A serine in a conserved Asp-Ser-Leu motif is the most distinctive residue of the site studied here, on the carrier domain of bovine (Bos taurus) mitochondrial acyl carrier protein. In the cell, this serine bears the phosphopantetheine arm that holds acyl chains. It lies at the start of a helix whose exposed hydrophobic side chains are bordered by acidic ones. The binder was an antibody Fv, altered one swap at a time, with each variant built on the running best and compared with it. All structures and binding effects described here were predicted by computation, and none was measured experimentally.

Target sequence: EGIKDRVLYVLKLYDKIDPEKLSVNSHFMKDLGLDSLDQVEIIMAMEDEFGFEIPDIDAEKLMCPQEIVDYIADKK

Starting Fv: VH: QVQLVQSGAEVKKPGASVKVSCKAFGYTRTYYVIHWVRQAPGQGLEWVGWILILDGTTNYAQKFQGRVTMTRDTSISTAYMELSRLRSDDTAVYYCARLLYYGKYSTIWGQGTMVTVSS VL: DIQMTQSPSSVSASVGDRVTIACRASESVGIRLNWYQQRPGKAPQLLIYAASNLASGVPSRFSGSGSGTDFTLTINSLQPEDFATYYCQQDFNSPFTFGGGTKLEIK

Here is the predicted structure of the unmutated complex.
């Protein structure tokens, strides 16, 4: 509990995301219009919020808020 | 500590191509982009594009589309920028850089590579 | 493309002076505006990121302000090492364009 709220909070503060389009299943590229640089920035922001590094192989697979939530929950 | 070391100066004739390398030291992660920025003598900074080291995804300024190719070799932590059909106004210092990411506040620049295009 | 216009293109000043450099974007970049210092023969170095945040190791005499389209770099009490060229750059949308630069020269 709270992981989802924290992930969505970080994403709502990301200046390139339209908060009206943001949902837990919104795909960063397909639904939110972001590119690979944006995805890298989002993952770095999540690392800062949750206080740990996400290994490169795992980070590249996280393309929507729900995937980030599930990943962080699994690592608690 | 992280360093970007670029290949040496190049002298080329118009119509040729040049390939500049940028080797990263002290950083083994591939989850980052390398930007390329150039500066003609006495002129300002001009953004050329970026490449994501992980998968090779690129983004080029429209001015260079069709003439620039960015690649990388993750086994040796090296990014490349190739510029084809060179003109005299491509004479510049070419920098590779790891620029600011959200949540990360440091930048790392290579030392620059002078490319001279002369007839 | 987002065009970045810096003014002035050059300024002469003395050690101890206060200098202000302006940067204007052709459309809003929010706070995604960075300032770089470049000394002759050297790569640029980051001074200010996200409009107003000092980069690590940058003296407090440097400050940045602005949002949207209008931004300012201020240097209080100029030191001899501050005579260099300064560039703004937006990192809101690709291409990540730079301003034309402002050369700060000793009077």
């Amino acid at each position: 509990e709270g992981i989802k709220d924290r992930v969505l909070y970080v994403l709502k503060l990301y200046d390139k995301i339209d908060p009206e389009k943001l949902s837990v299943n919104s795909h960063f590229m397909k639904d939110l219009g972001l590119d690979s640089l944006d995805q890298v920035e989002i993952i770095m922001a999540m690392e800062d919020e949750f206080g740990f590094e996400i290994p490169d192989i795992d980070a590249e697979k996280l393309m929507c808020p729900q995937e980030i939530v599930d990943y962080i929950a699994d690592k608690k | 500590q992280v360093q970007l070391v670029q290949s040496g100066a190049e002298v080329k004739k118009p119509g040729a191509s040049v390939k500049v390398s940028c080797k990263a030291f002290g950083y083994t992660r591939t989850y980052y982009v390398i930007h390329w920025v150039r500066q003609a003598p006495g002129q300002g900074l001009e953004w050329v594009g970026w490449i994501l080291i992980l998968d090779g995804t690129t983004n080029y300024a429209q001015k260079f589309q069709g003439r620039v190719t960015m690649t990388r070799d993750t086994s040796i932590s090296t990014a490349y920028m190739e510029l084809s059909r060179l003109r005299s106004d491509d004479t510049a210092v070419y920098y590779c850089a790891r620029l600011l990411y959200y949540g990360k506040y440091s930048t790392i620049w290579g030392q620059g590579t002078m490319v001279t295009v002369s007839s | 493309d987002i065009q970045m216009t810096q003014s002035p293109s050059s300024v002469s000043a003395s050690v101890g002076d206060r200098v202000t450099i302006a940067c204007r974007a052709s459309e809003s970049v929010g706070i995604r505006l960075n300032w770089y210092q470049q000394r002759p023969g050297k790569a640029p170095q980051l001074l200010i990121y996200a409009a107003s945040n000092l980069a690590s190791g940058v003296p407090s005499r440097f400050s940045g302000s602005g949002s949207g389209t209008d931004f300012t770099l201020t240097i209080n009490s100029l030191q001899p090492e501050d005579f260099a060229t300064y560039y703004c750059q937006q990192d809101f949308n690709s291409p990540f364009t730079f301003g034309g630069g402002t050369k700060l020269e000793i009077k």

Binder residues carry the prefix HC (heavy chain) or LC (light chain), and numbered residues without a prefix belong to the target. Numbering is sequential along each chain and follows no antibody scheme.

## HC Thr30Leu

The HC Thr30Leu swap in CDR-H1 was predicted to be beneficial and was carried forward. Both residues hydrogen-bonded to Asp56 through their backbone, and the leucine side chain added no contact, so the contacts left the gain unexplained.

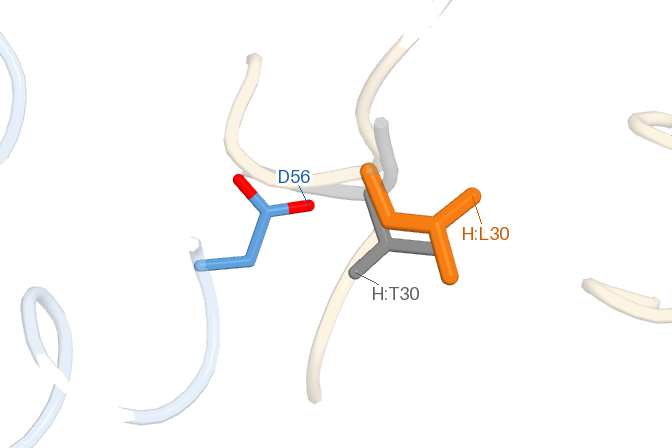
HC Thr30Leu beside Asp56, with the old side chain in gray, the new one in orange and the target in blue. These views use one predicted model apiece and draw its polar contacts as dashes; only those that persist from model to model count as bonds in the text.

## HC Leu30Asp

At the same position, HC Leu30Asp was predicted to be neutral, and leucine stayed. The backbone bond to Asp56 persisted, and HC Leu54 gained contact with that residue. The similar performance of two such different side chains suggested that this position engaged the target chiefly through its main chain.

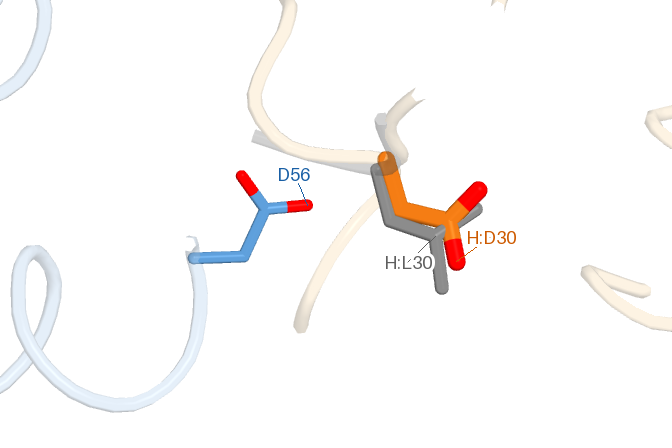
HC Leu30Asp, shown with Asp56.

## HC Leu52Ile

With HC Leu52Ile in CDR-H2, computed binding went down. Leucine had rested against Val40, whereas isoleucine reached both Ser36 and Val40, and HC Leu54 also met Asp56. The added contacts did not account for the loss, although branching next to the backbone may have suited the loop poorly.

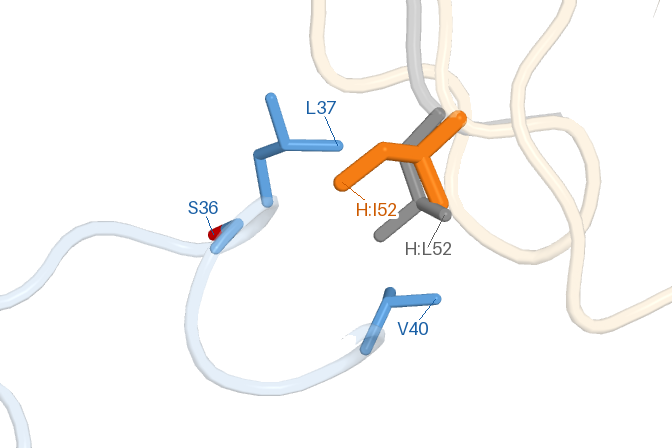
HC Leu52Ile near Ser36, Leu37 and Val40.

## LC Arg32His

The LC Arg32His variant, in CDR-L1, was predicted to bind more weakly. Arginine had formed salt bridges with Asp15 and Glu41 and a hydrogen bond with Tyr14, while lying against the similarly charged Lys16. Histidine kept only packing against Asp15. Being shorter and mostly uncharged, it probably could not link the two acids, and a new backbone hydrogen bond from LC Asp91 to Lys16 did not compensate.

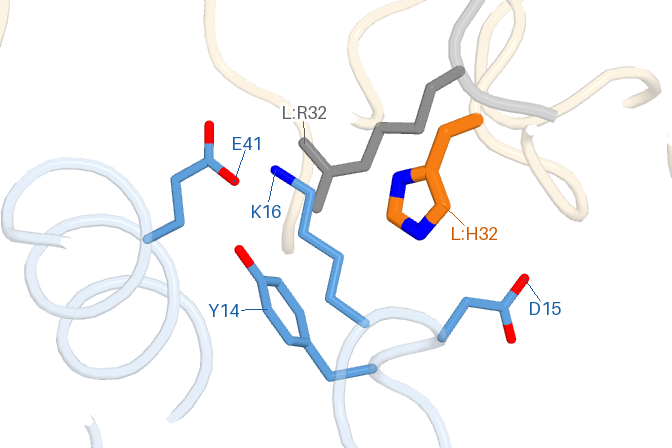
LC Arg32His among Tyr14, Asp15, Lys16 and Glu41.

## LC Phe96Ile

In CDR-L3, LC Phe96Ile was disfavored by the calculation. The phenylalanine ring had helped to cover Leu37, together with HC Val33 and HC Trp50, but isoleucine made no lasting contact with the target. Hydrophobicity apparently did little here without the reach of the ring.

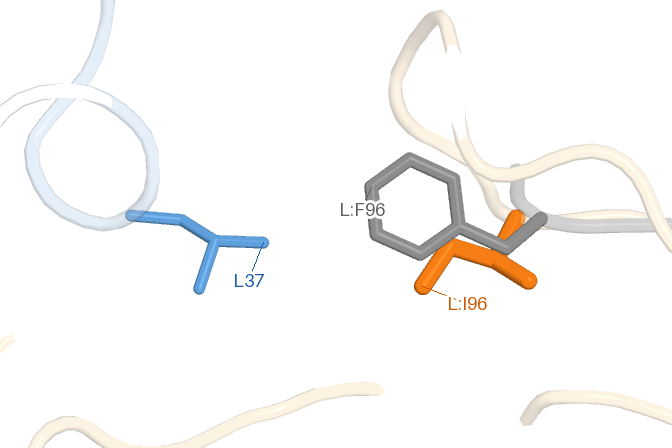
LC Phe96Ile, shown with Leu37.

## LC Phe92Arg

LC Phe92Arg, also in CDR-L3, was expected to enhance affinity, and this variant became the running best. Arginine preserved the packing and backbone hydrogen bond that phenylalanine had made with Lys16, and added a salt bridge to Asp15. In this model LC Arg32 gave up its own bridge to Asp15 and its bond to Tyr14. The net gain suggested that a long side chain with a positive tip suited this target loop, lying along the lysine while reaching the acid.

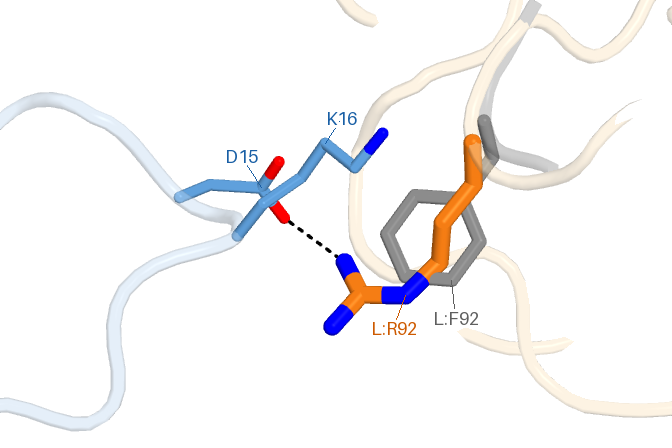
LC Phe92Arg beside Asp15 and Lys16.

## HC Leu54Trp

With HC Leu54Trp in CDR-H2, computed binding went up, and the swap was retained. Leucine had touched only Glu60, whereas tryptophan spread across Asp56, Ile57 and Glu60 and hydrogen-bonded to Glu60. The indole offers both a broad face and an NH donor, a plausible match for a helix that mixes hydrophobic and acidic groups. Nearby, HC Tyr31 exchanged its packing against Ile43 and Met44 for packing against Gln39.

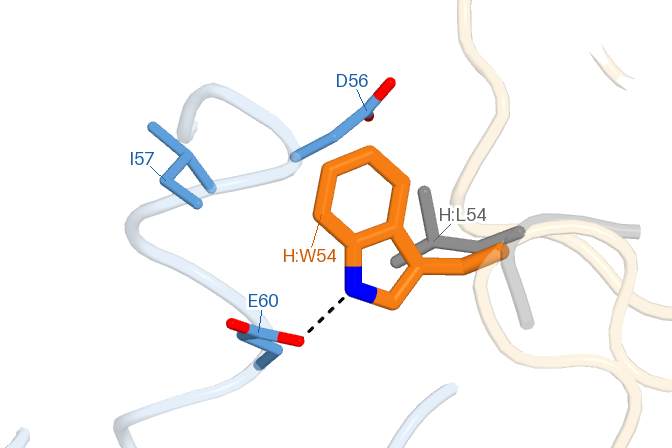
HC Leu54Trp with Asp56, Ile57 and Glu60.

## HC Tyr102Glu

The HC Tyr102Glu swap in CDR-H3 left computed binding essentially unchanged and was not adopted. Tyrosine had lain against Glu41 and Ala45, while glutamate leaned on Met44 and approached the negative charge of Asp48. The new packing may have offset both the lost contacts and the repulsion.

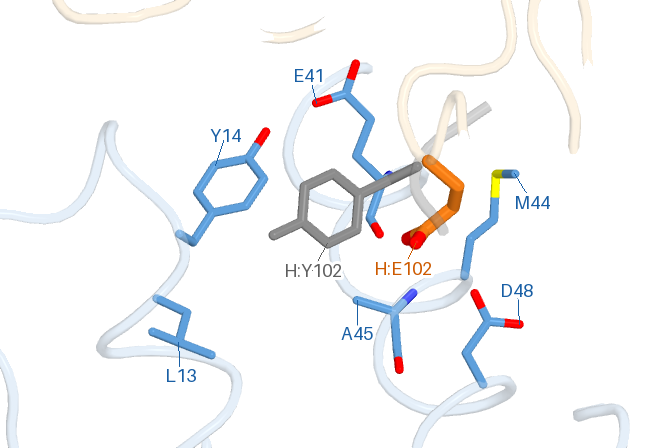
HC Tyr102Glu near Glu41, Met44, Ala45 and Asp48.

## HC Tyr31Ile

HC Tyr31Ile, in CDR-H1, was predicted to be deleterious. Tyrosine had nestled among Gln39, Val40, Asp56, Ala59 and Glu60, hydrogen-bonding to Gln39 and, through its backbone, to Asp56. Isoleucine held no stable contact, and the Fv shifted on the target. HC Tyr27 and HC Tyr32 found new partners, but HC Leu30 lost its bond to Asp56, and HC Trp54 lost its Ile57 contact and its bond to Glu60. The tyrosine therefore seemed to hold its neighbors in register.

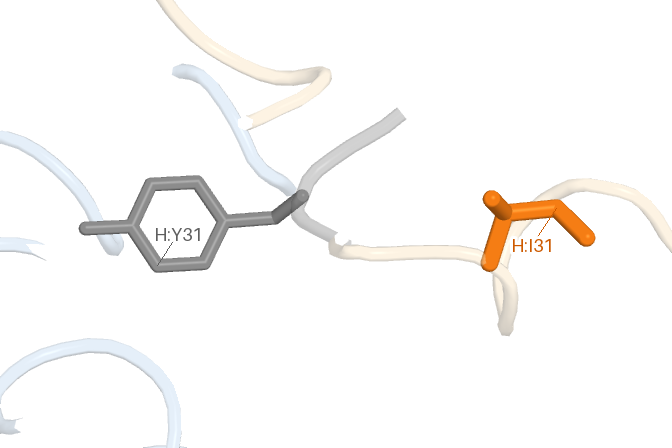
HC Tyr31Ile, with the old binder superimposed on the new pose.

## HC Trp54Lys

The HC Trp54Lys variant was predicted to bind far more weakly. Lysine touched only Val40, abandoning the contacts of tryptophan with Asp56, Ile57 and Glu60. Although a positive charge might seem suited to this acidic patch, no salt bridge formed, which suggested that coverage by the ring mattered more than charge.

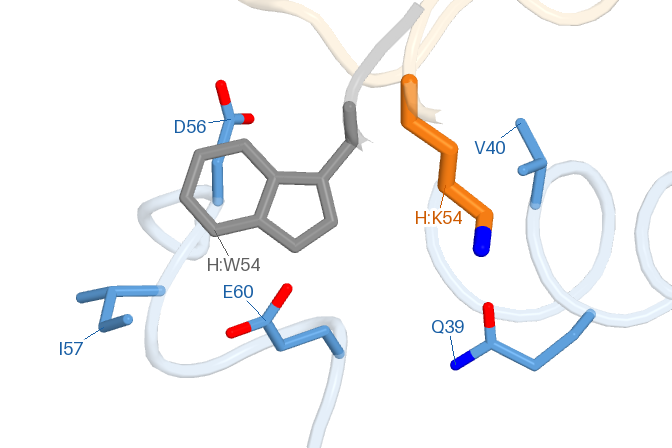
HC Trp54Lys with Val40, Asp56, Ile57 and Glu60.

## HC Trp50Ile

In CDR-H2, HC Trp50Ile was expected to reduce affinity. Tryptophan had covered Ser36 and Leu37, and isoleucine reached only Leu37. The Fv also moved, gaining contacts with Ile43 and Met44 but losing the packing of HC Tyr31 against Asp56, HC Trp54 against Ile57 and HC Tyr102 against Glu41. The bulky indole probably helped to set how the target helix was seated.

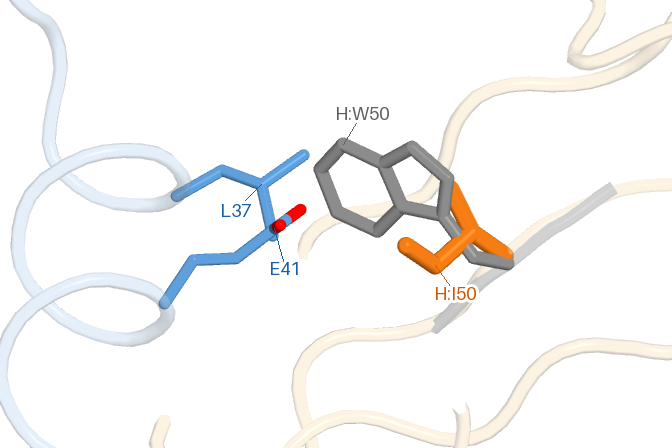
HC Trp50Ile near Leu37 and Glu41, with the old binder overlaid on the new pose.

## HC Tyr101Arg

The HC Tyr101Arg swap in CDR-H3 was disfavored by the calculation. Tyrosine had touched Leu37 and Val40 in the starting design but had no persistent contact in the running best. Arginine lay against Leu37 and Glu41, formed salt bridges with Asp38 and Glu41, and made a backbone hydrogen bond to Glu41. However, it also came near the positive Lys16, while HC Arg29 lost its bridge to Glu53, HC Tyr102 left Ala45 and LC Arg32 lost its packing against Lys16. These costs may have outweighed the new ion pairs.

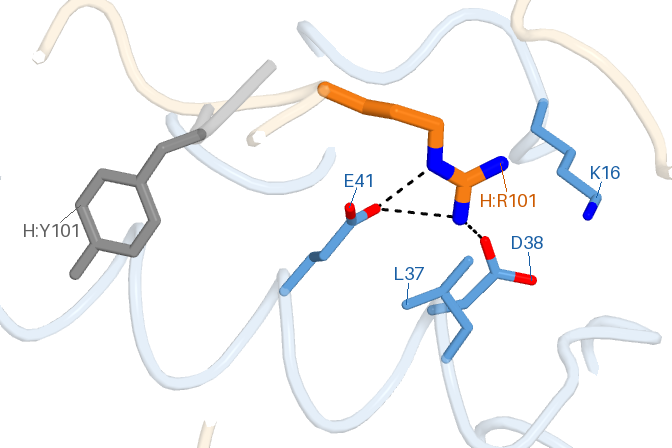
HC Tyr101Arg with Lys16, Leu37, Asp38 and Glu41, the old binder overlaid on the new pose.

## HC Tyr102Leu

With HC Tyr102Leu, computed binding went down. Leucine kept the contact with Ala45 but lost Glu41, while HC Tyr101 and HC Lys104 gained contacts nearby. Since glutamate had also lost Glu41 without penalty, that contact alone could not explain the result. The position may have preferred a side chain with a polar end.

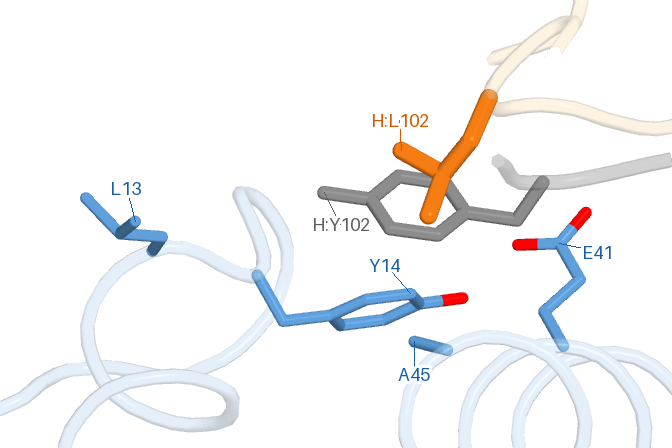
HC Tyr102Leu near Leu13, Tyr14, Glu41 and Ala45.

## HC Arg29Tyr

HC Arg29Tyr, in CDR-H1, was predicted to be strongly deleterious. Arginine had formed salt bridges with Glu47, Glu53 and Asp56 and a hydrogen bond to the backbone of Ile54, whereas tyrosine merely rested against Glu53 and Pro55. HC Leu30 lost its bond to Asp56 and HC Tyr31 its hold on Gln39, although HC Tyr32 gained contacts. A neutral ring apparently could not replace a guanidinium group within this cluster of acids.

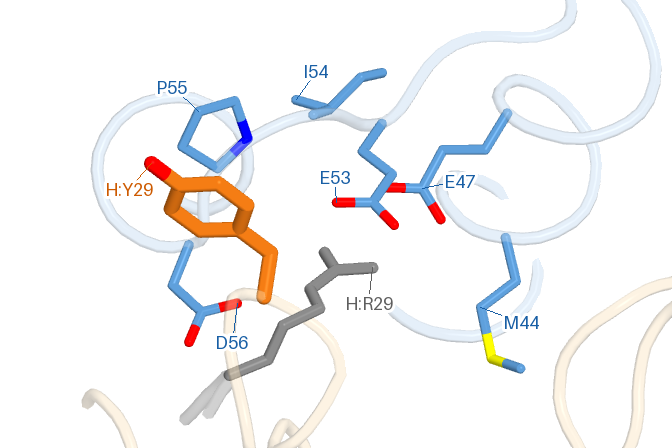
HC Arg29Tyr among Glu47, Glu53, Ile54, Pro55 and Asp56.

## HC Trp54His

The HC Trp54His variant was predicted to bind more weakly. Histidine only grazed Val40 and Glu60, losing the packing across Asp56 and Ile57 and the hydrogen bond to Glu60. Although it too is aromatic and can donate a hydrogen bond, its ring was probably too small to span the patch.

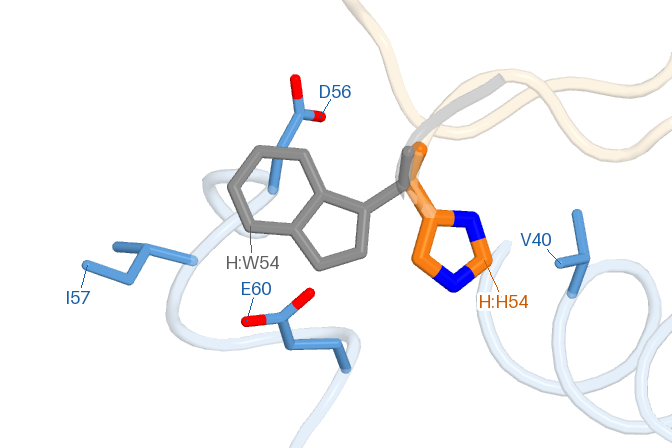
HC Trp54His with Val40, Asp56, Ile57 and Glu60.

## LC Arg32Asp

With LC Arg32Asp, computed binding went down sharply. In the running best, arginine again bridged both Asp15 and Glu41. Aspartate lost these pairings and placed a negative charge beside Asp15, and HC Tyr102 parted from Glu41. Turning attraction into repulsion was the likely reason for the size of the penalty.

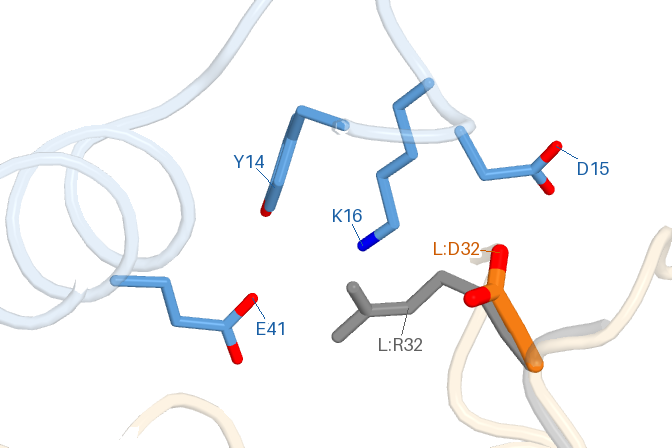
LC Arg32Asp among Tyr14, Asp15, Lys16 and Glu41.

## LC Arg32His alongside LC Arg92

LC Arg32His, now made with LC Arg92 and HC Trp54 present, was again expected to reduce affinity. This time histidine hydrogen-bonded to Asp15 and lay against Lys16, but it reproduced neither salt bridge. The second arginine near Asp15 thus did not appear to make LC Arg32 redundant, perhaps because LC Arg92 did not pair with Glu41.

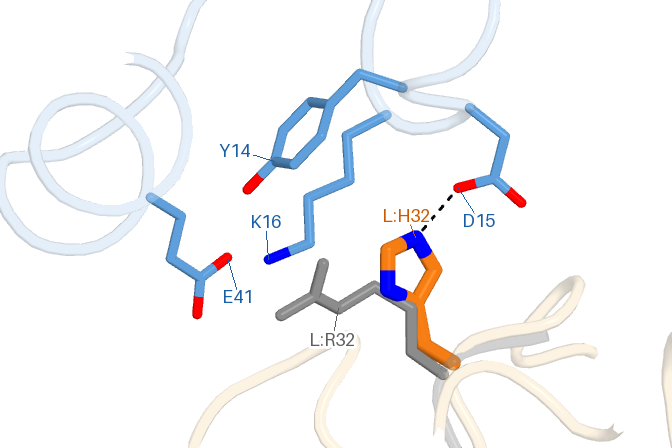
LC Arg32His, shown with Tyr14, Asp15, Lys16 and Glu41.

## HC Leu52Ser

The HC Leu52Ser swap was heavily disfavored by the calculation. Leucine had only brushed Ser36 and Val40 in the running best, and serine kept a faint contact with Ser36, while HC Trp50 reached Asp35 and HC Asp55 hydrogen-bonded to Ser36. These changes did not explain so large a loss. Taken with the isoleucine result, it suggested that the size and shape of leucine supported CDR-H2 itself.

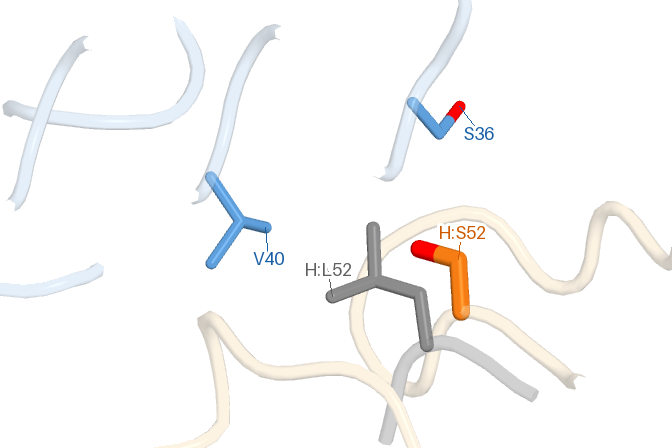
HC Leu52Ser beside Ser36 and Val40.

## The resulting design and the preferences of the site

The best design combined HC Thr30Leu, HC Leu54Trp and LC Phe92Arg. It was predicted to bind far more tightly than the starting Fv, and its interface was modelled with confidence.

Final Fv: VH: QVQLVQSGAEVKKPGASVKVSCKAFGYTRLYYVIHWVRQAPGQGLEWVGWILIWDGTTNYAQKFQGRVTMTRDTSISTAYMELSRLRSDDTAVYYCARLLYYGKYSTIWGQGTMVTVSS VL: DIQMTQSPSSVSASVGDRVTIACRASESVGIRLNWYQQRPGKAPQLLIYAASNLASGVPSRFSGSGSGTDFTLTINSLQPEDFATYYCQQDRNSPFTFGGGTKLEIK

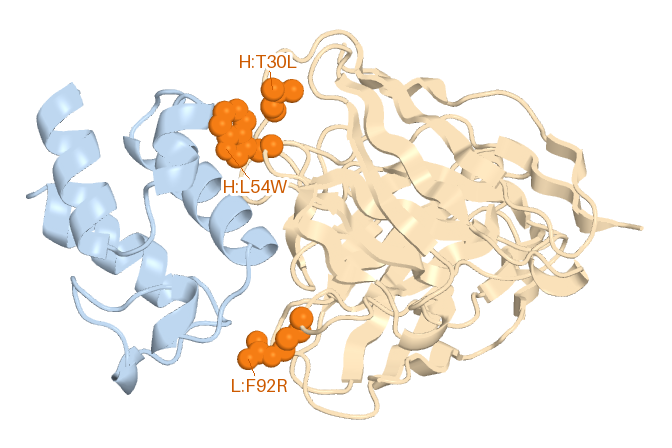
The final complex, with the target in pale blue, the binder in pale orange and the side chains that differ from the start as orange spheres.

The predictions favored arginines at both acidic flanks of the site: HC Arg29 against Glu47, Glu53 and Asp56, LC Arg32 against Asp15 and Glu41, and LC Arg92 against Asp15. Elsewhere they favored large aromatic residues, with HC Trp50 and LC Phe96 around Leu37, HC Tyr31 between Gln39 and Asp56, and HC Trp54 across Asp56, Ile57 and Glu60. Leucine was preferred at HC position 52 despite its sparse contacts. There was more latitude at HC position 30, which accepted leucine or aspartate, and at HC position 102, which accepted tyrosine or glutamate but fared worse with leucine.

The calculations argued against shrinking those four aromatic anchors and against neutralizing or reversing the bridging charges. They also disfavored lysine at HC position 54 and arginine at HC position 101. Even on this acidic target, added positive charge was predicted to help only where it reached an acid while preserving the packing already in place.